Side-chain chemistry of a nanobody against a Streptomyces DUF2958 protein

How does a binder cover oily and aromatic side chains when carboxylates, which prefer water or a polar partner, lie among them? That is the problem posed by this site on a DUF2958 domain-containing protein from Streptomyces. Every structure and outcome here comes from computer prediction, and none from a binding experiment.

Target sequence: MGHNRPTPVTLPNGAEWSVPADTLRTRRGHDFYPTLAQRAAIPALYGTEDIPTPEKVVHLHYFGGACMNWFVTELDPSCGLAFGWAHISDGEWGYFLLPELESISYGPGLVIERDLYWEPKPVREVPQIARVARF

Starting nanobody: QVQLVESGGGLVQAGGSLRLSCAASGSISRILAEGWYRQAPGKQRELVAAITYNGSKKYADSVKGRFTISRDNAKNTVYLQMNSLKPGDTAVYYCNLSTSYNGEPQNYWGQGTQVTVSS

Co-folded model of the target and the binder:
């Protein structure tokens, strides 16, 4: 567990990426984390505090099964701590840890997946958030 | 259940200091972030200061150099030291505890403590 610490990678914006590597990549069939350029485009934690909530950009979408969704607006590249909208039961803004999501497995058929077709867009354009959240 | 108990608010003259405390109790899962937010009448709640589980700190620009967030892990208590207070710091201050359990985020908020800075 602790003997294989990931080698840090410098992102295009100069930030250091030291989040643990995928453990379920083979089962998932795709990379859990986006490209280095996409990671560099995501604001650091608290980096959107001056942006009104409807205008904050959702850079990543993760999902599990039909009902679980995580939408990422901010990300700490040193550890993979994200801020965004998480909808597992009622939907809420909060923190979640991407390596924790990467490791989730519910039997042979369910892992958490990165939405490979996601295009960054403001919160007001995400129906799953806009329908429930108050602005 | 998690309970947050805030203390240390009150009335203070401009230039003075206050120290807010937020003690957490109950069945606390993995803590990911803790913070202080404030809300003045007619305004939206805004971040004042936060500290993540790995020790990273963030401050609102309006309080940098004047406020310091710190954490005592043994007591499950987070503090906000507020120095050089200004009338514009008048607000209700809320502590926030963000946790995770098996990927499910949970947020807990304190009841709020009033800080009033007279000119």
């Amino acid at each position: 567990m602790g003997h294989n610490r990931p080698t840090p990678v410098t992102l295009p914006n100069g930030a250091e990426w030291s989040v643990p590597a995928d453990t379920l990549r083979t089962r998932r069939g795709h990379d859990f984390y986006p490209t280095l350029a996409q990671r560099a485009a995501i604001p650091a934690l608290y980096g959107t505090e001056d942006i009104p909530t409807p205008e904050k950009v959702v850079h990543l979408h993760y999902f599990g099964g039909a009902c679980m969704n995580w939408f990422v607006t901010e990300l700490d590249p040193s550890c993979g701590l994200a801020f965004g909208w998480a909808h597992i039961s009622d939907g809420e803004w909060g923190y979640f840890l991407l390596p924790e999501l990467e490791s989730i497995s519910y039997g042979p058929g369910l892992v958490i997946e990165r939405d490979l077709y996601w295009e960054p867009k403001p919160v007001r354009e995400v129906p799953q958030i806009a329908r429930v959240a108050r602005f | 259940q998690v309970q947050l108990v805030e203390s240390g608010g009150g009335l203070v003259q401009a230039g003075g200091s206050l120290r807010l405390s937020c003690a957490a109790s109950g069945s606390i899962s993995r803590i990911l972030a803790e913070g202080w937010y404030r809300q003045a009448p007619g305004k939206q709640r805004e971040l004042v200061a936060a500290i993540t589980y790995n020790g990273s700190k963030k401050y609102a620009d309006s309080v940098k150099g004047r406020f310091t967030i710190s954490r005592d892990n043994a007591k499950n208590t987070v503090y906000l030291q507020m120095n050089s207070l200004k009338p514009g710091d008048t607000a209700v201050y809320y502590c926030n505890l963000s946790t995770s359990y098996n990927g499910e985020p949970q947020n807990y908020w304190g009841q709020g403590t009033q800080v009033t800075v007279s000119s």

Numbering runs sequentially along each chain and follows no antibody scheme. All mutations are in the binder, and each mutant is compared with the baseline, the best design so far. The first baseline is the starting nanobody, whose three binding loops, CDR1, CDR2 and CDR3, all reach the target.

1. Problem: Would N54L, in CDR2, be a step backward for this binder? Solution: Yes, predicted binding worsens. Binder Asn54 only grazes the target's Asp76, Ser78 and Cys79, and the leucine mutant has no reliable pose. A purely oily side chain may suit this partly polar edge poorly. The baseline stays.

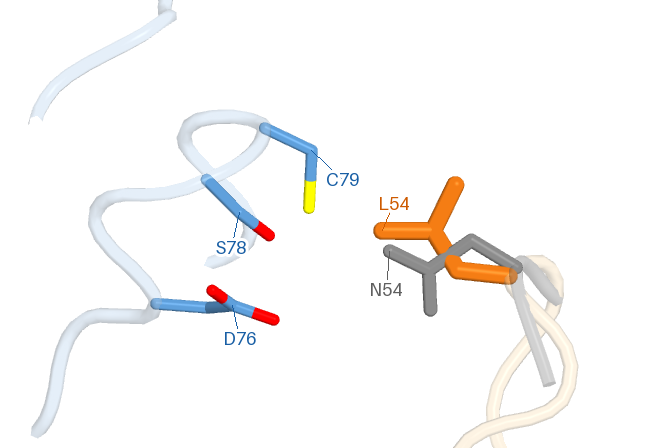
N54L is overlaid on the baseline pose near target Asp76, Ser78 and Cys79, with the old side chain gray, the new one orange and target residues blue. The close-ups each come from a single predicted structure, whose polar contacts are dashed; only those that persist from model to model count as bonds in the text.

2. Problem: What's the binding verdict on P105E, in CDR3? Solution: Unfavorable, with weaker binding predicted. Binder Pro105 rests against the target's Ala86 and Tyr95, while the glutamate mutant cannot be placed with confidence. The likely costs are a charge on a nonpolar surface and the loss of a ring that stiffens the loop. Proline stays.

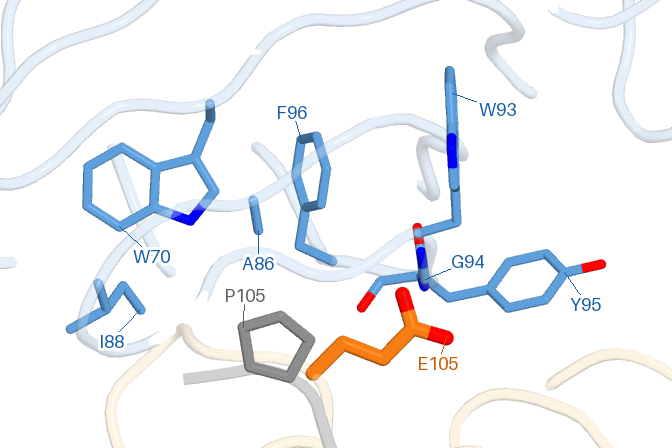
P105E is overlaid on the baseline pose near target Ala86, Gly94 and Tyr95.

3. Problem: Could P105E with N107R, both in CDR3, cost the binder some of its grip? Solution: Yes, the modelled grip loosens. Besides the proline contacts, the baseline has hydrogen bonds from binder Asn107 to the target's Glu92 and Trp93 backbone. Arginine could in principle pair with that glutamate, but no dependable pose emerges. P105E already does harm alone, so N107R cannot be judged separately. Neither is kept.

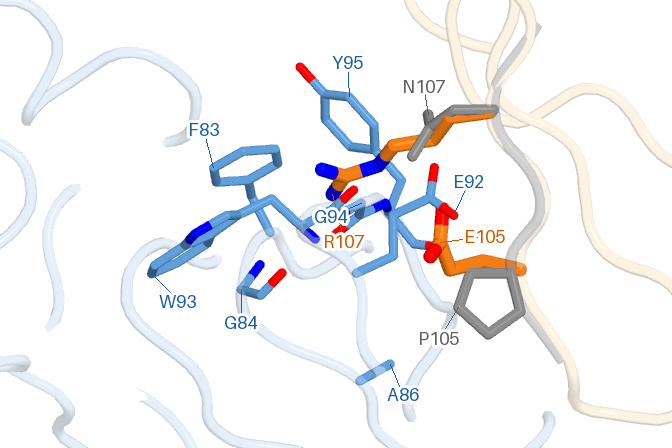
P105E and N107R are overlaid on the baseline pose near target Ala86, Glu92, Trp93 and Tyr95.

4. Problem: True or false: A50T in CDR2 with Y101L in CDR3 makes a weaker binder. Solution: True, it is predicted to be weaker, and its placement is uncertain. Binder Ala50 lies against the target's Tyr46, and binder Tyr101 just brushes the target's Glu100. Threonine may crowd the Tyr46 ring, but either mutation could be responsible. Both are dropped.

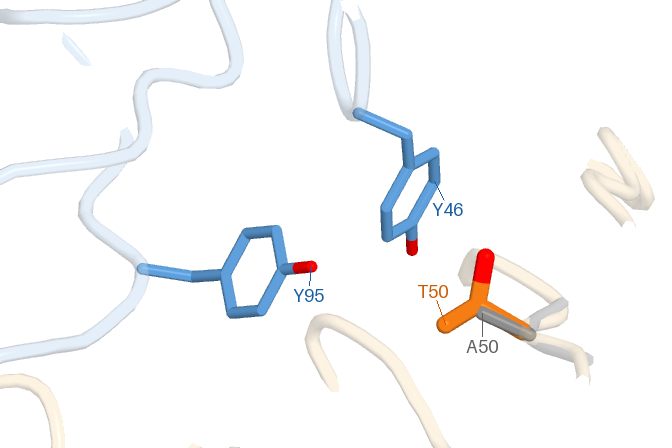
A50T is overlaid on the baseline pose near target Tyr46 and Tyr95.

5. Problem: Does the CDR3 mutant P105Q retain less affinity than the baseline? Solution: Yes, it is expected to retain less. The proline's fit against target Ala86 and Tyr95 gives way to an unresolved pose. Glutamine is neutral, so charge alone is unlikely to explain the P105E result, and the compact, rigid ring probably matters. Proline stays.

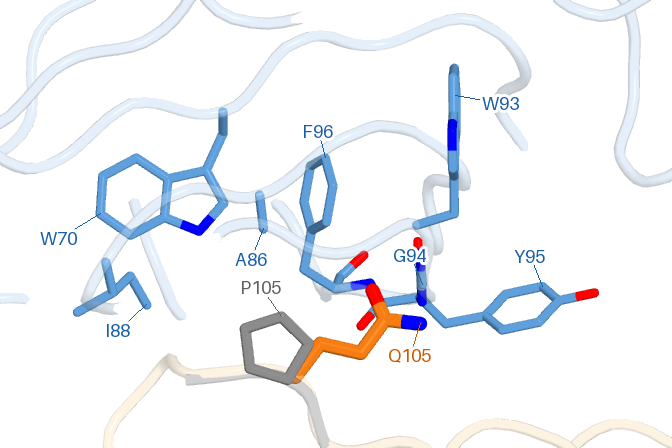
P105Q is overlaid on the baseline pose near target Ala86, Gly94 and Tyr95.

6. Problem: Would E34R in CDR1 with N107S in CDR3 set the binder back? Solution: Yes, computed binding worsens, with no trustworthy pose. Binder Glu34 has no lasting target contact, whereas binder Asn107 hydrogen-bonds to target Glu92 and Trp93. Serine may be too short for those bonds, or the charge reversal may disturb the binder itself. The baseline stays.

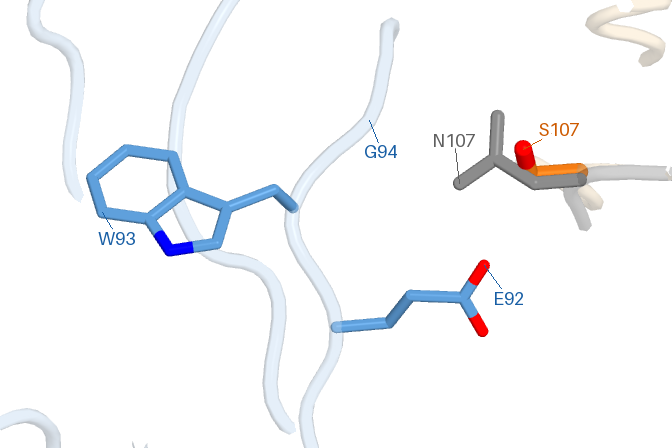
N107S is overlaid on the baseline pose near target Glu92, Trp93 and Gly94.

7. Problem: What's the verdict on S100H, in CDR3? Solution: Unfavorable, as predicted binding weakens. Binder Ser100 makes only glancing contact with the target's Glu100, and the histidine mutant finds no convincing pose. There may be too little room for a ring here. Serine stays.

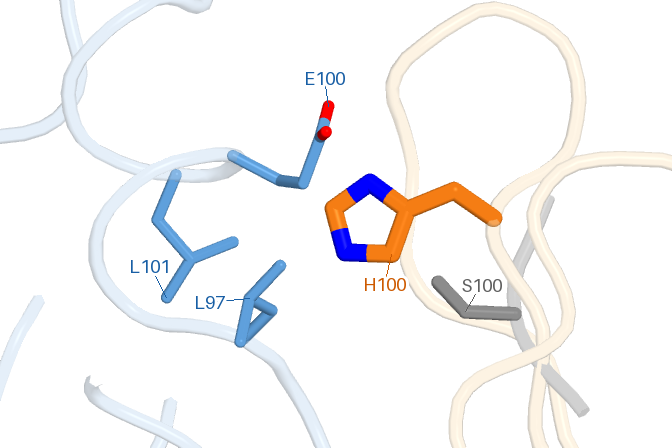
S100H is shown with target Leu97, Glu100 and Leu101.

8. Problem: Could K58E, in CDR2, loosen the binder's hold? Solution: Yes, the predicted hold loosens. Binder Lys58 lies along the target's Tyr46, but with glutamate the docking becomes uncertain. Target Glu49 is nearby, so repulsion between carboxylates is a plausible cause. The mutation is dropped.

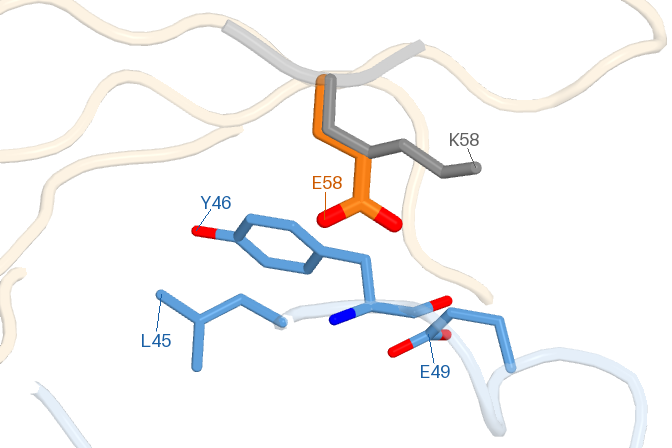
K58E is overlaid on the baseline pose near target Leu45, Tyr46 and Glu49.

9. Problem: True or false: E104I, in CDR3, weakens binding. Solution: False, predicted binding becomes far stronger. Binder Glu104 sits against the target's Ile88, and isoleucine keeps the same partner. The gain probably comes from matching one hydrocarbon side chain with another, which spares the cost of drawing a carboxylate partly out of water. This mutant becomes the baseline.

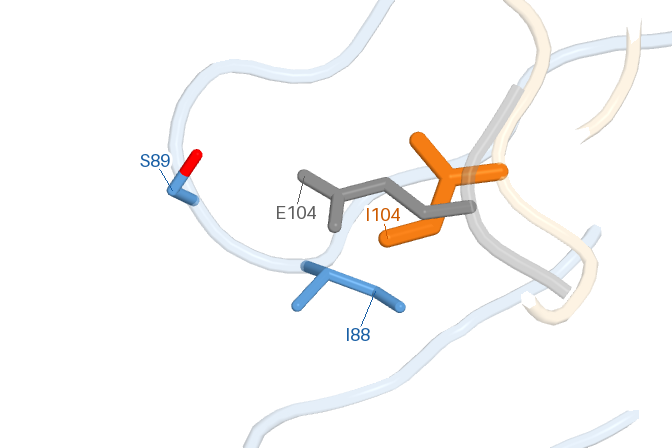
E104I is shown with target Ile88 and Ser89.

10. Problem: Does the mutant with L32N in CDR1 and T52G in CDR2 retain less affinity than the baseline? Solution: Yes, far less by prediction, and its pose is unreliable. Binder Leu32 nestles among the target's Leu81, Tyr95 and Phe96, and binder Thr52 also meets Leu81. One mutation adds polarity and the other removes a side chain, so both could erode this hydrophobic cluster, in unknown shares. Neither is kept.

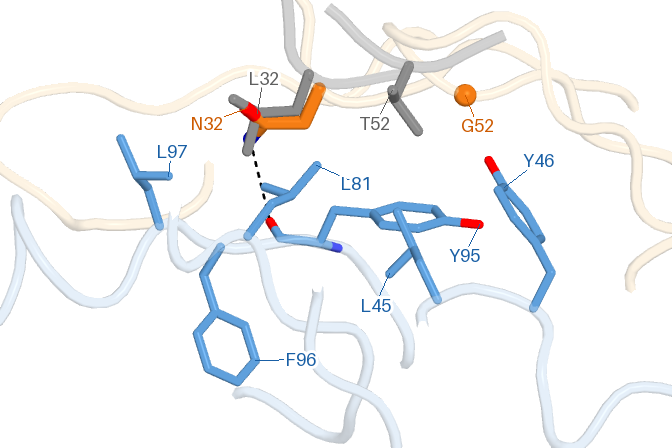
L32N and T52G are shown with target Leu81, Tyr95, Phe96 and Leu97.

11. Problem: Would K58H, in CDR2, be a step backward? Solution: No, it is a predicted step forward. Histidine, like lysine, contacts the target's Tyr46. Its flat, mostly neutral ring may suit that aromatic partner better than a flexible chain does, without the negative charge of K58E. His58 joins the baseline.

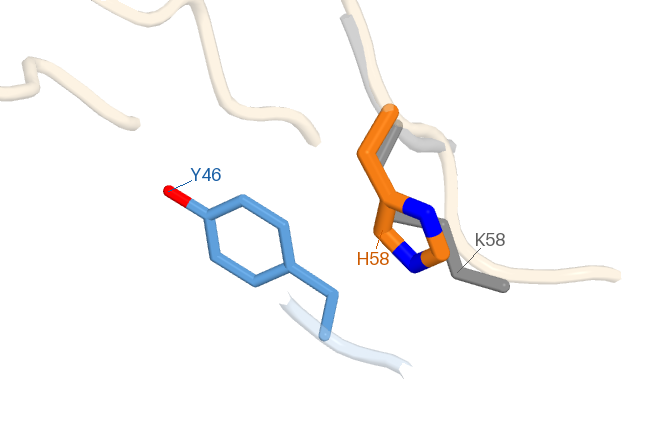
K58H is shown with target Tyr46.

12. Problem: What's the binding verdict on A33G in CDR1 with Y53R in CDR2? Solution: Strongly unfavorable, with much weaker binding predicted and no settled pose. Binder Ala33 touches the target's Tyr95, and binder Tyr53 covers the target's Cys79, Leu81 and Leu97. Losing a methyl group and putting a charge on an oily patch could each do harm, and the pair does not separate them. Both are dropped.

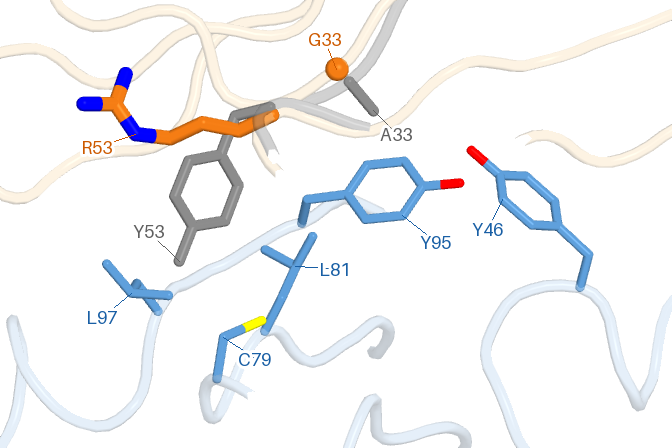
A33G and Y53R are overlaid on the baseline pose near target Cys79, Leu81, Tyr95 and Leu97.

13. Problem: Could A33V in CDR1 with S56G in CDR2 cost the binder some grip? Solution: No, the modelled grip tightens. Valine keeps alanine's contact with the target's Tyr95 and may fill the space beside it better. Binder position 56 has no persistent target contact before or after, though glycine could help the loop turn, so the credit stays with the pair. Both enter the baseline.

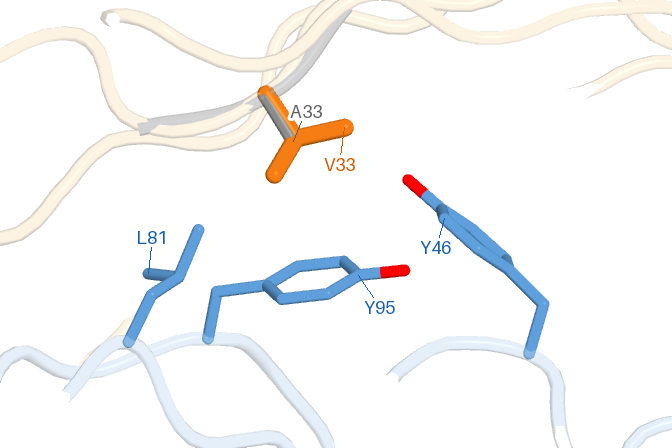
A33V is shown with target Tyr46, Leu81 and Tyr95.

14. Problem: True or false: V33I, in CDR1, makes a weaker binder. Solution: False; its predicted binding barely shifts. Isoleucine keeps the contact with target Tyr95 and also reaches target Leu81, but binder Tyr53 loses its own contact with Leu81. The gain and loss may simply cancel. Valine stays.

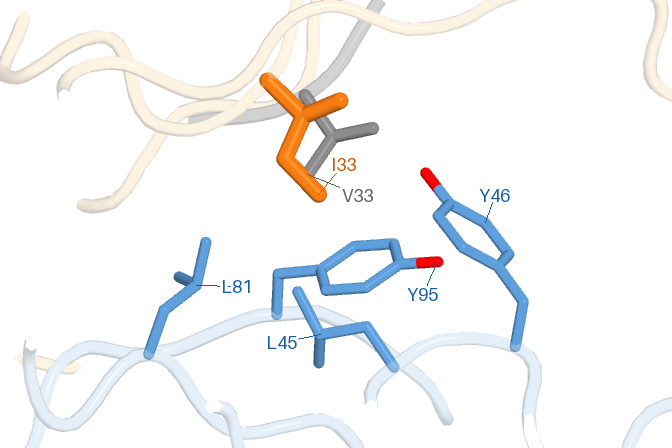
V33I is shown with target Leu81 and Tyr95.

15. Problem: Does the mutant with S98N and I104V, both in CDR3, retain less affinity than the baseline? Solution: No, it is computed to hold more. Binder position 98 still meets the target's Tyr95, and position 104 still meets the target's Ile88. These unchanged contacts do not explain the gain or assign it to either mutation, though valine preserves the hydrophobic match. Both are carried forward.

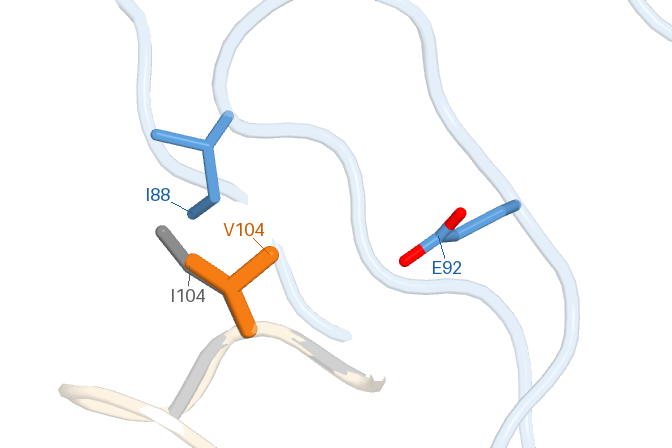
I104V is shown with target Ile88 and Glu92.

16. Problem: Would Y53P in CDR2 with P105L in CDR3 be a step backward? Solution: Yes, predicted binding worsens greatly. Binder position 53 gives up target Cys79, Leu81 and Leu97, while binder Thr52 and Asn54 lose Leu81 and Cys79 respectively. Leu105 keeps the proline's contacts with target Ala86, Gly94 and Tyr95 and adds Glu92. A backbone hydrogen bond to target Glu100 moves from binder Gly103 to Asn102. The loss of CDR2 packing looks costly, but neither mutation is tested alone. The baseline stays.

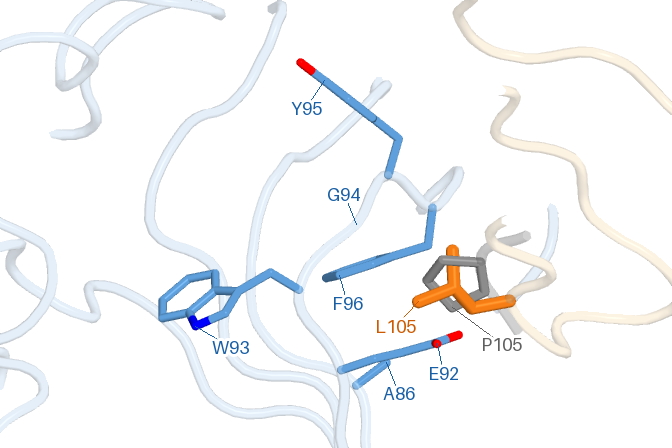
P105L is shown with target Ala86, Glu92, Gly94 and Tyr95.

17. Problem: What's the verdict on S100F, in CDR3? Solution: Very unfavorable, with far weaker binding expected. In this baseline, binder Ser100 hydrogen-bonds to the target's Glu100. Phenylalanine presses against target Phe96 and Glu100 but cannot make that bond. Binder Gly103 also loses its backbone bond to Glu100, binder Pro105 leaves target Tyr95, and binder Asn54 leaves target Cys79. As with histidine, a ring seems too bulky here. Serine stays.

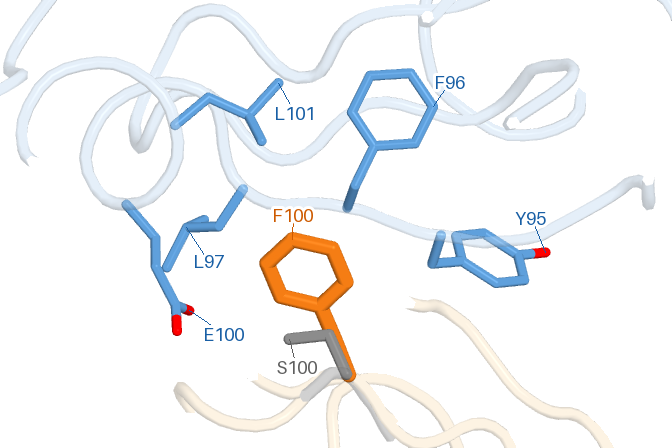
S100F is shown with target Tyr95, Phe96 and Glu100.

18. Problem: Could N98I with G103K, both in CDR3, weaken the binder's grip? Solution: Yes, the predicted grip loosens sharply, and no credible pose remains. Binder Asn98 lies against the target's Tyr95, and binder Gly103 makes backbone hydrogen bonds to the target's Trp70 and Glu100. That close approach may need glycine's small size and flexibility, although the branched isoleucine could also be at fault. Neither is kept.

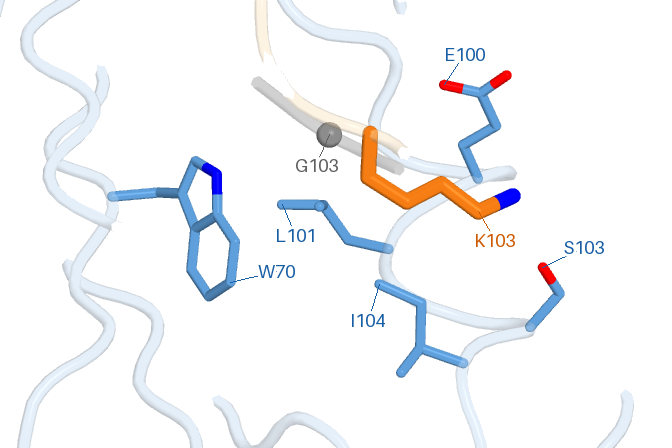
G103K is shown with target Trp70, Glu100 and Leu101.

The best design is mutant 15, which differs from the start by A33V, S56G, K58H, S98N and E104V. Its interface is modelled with confidence, and its predicted binding is far stronger than that of the starting nanobody.

Final sequence: QVQLVESGGGLVQAGGSLRLSCAASGSISRILVEGWYRQAPGKQRELVAAITYNGGKHYADSVKGRFTISRDNAKNTVYLQMNSLKPGDTAVYYCNLNTSYNGVPQNYWGQGTQVTVSS

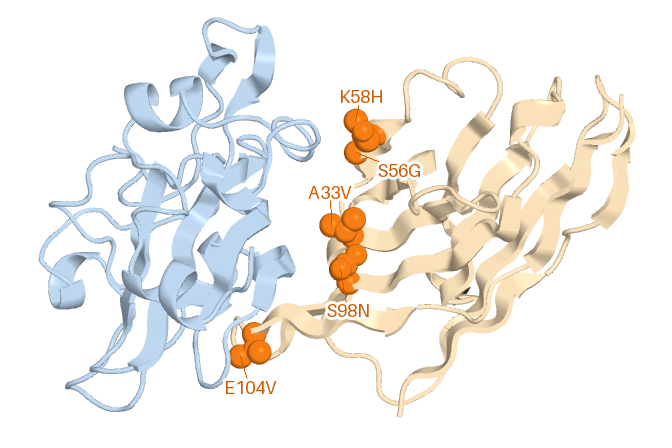
The whole final complex is shown with the target pale blue, the binder pale orange and the side chains that differ from the start as orange spheres.

What does this target want from a binder? The predictions favor close, uncharged packing over its hydrophobic surface. Binder Leu32, Thr52 and Tyr53 together cover target Cys79, Leu81, Tyr95, Phe96 and Leu97. Target Tyr95 also meets binder Asn98, Pro105 and position 33, where valine and isoleucine serve about equally. Target Ile88 is best matched by a branched hydrocarbon at binder position 104, the site of the clearest single gain. Target Tyr46 takes histidine at binder position 58, alongside Ala50 and framework Leu47.

The favored polar contacts converge on target Glu100: a salt bridge from binder Arg30, a hydrogen bond from the small binder Ser100, and a backbone bond from binder Gly103, which also bonds to target Trp70.

In the binder, the predictions argue against glutamate at 58 or 104, rings at 100, leucine at 54 and polar replacements for Pro105. On the less certain evidence of paired mutations, they also favor leaving Leu32, Thr52, Tyr53 and Gly103 in place.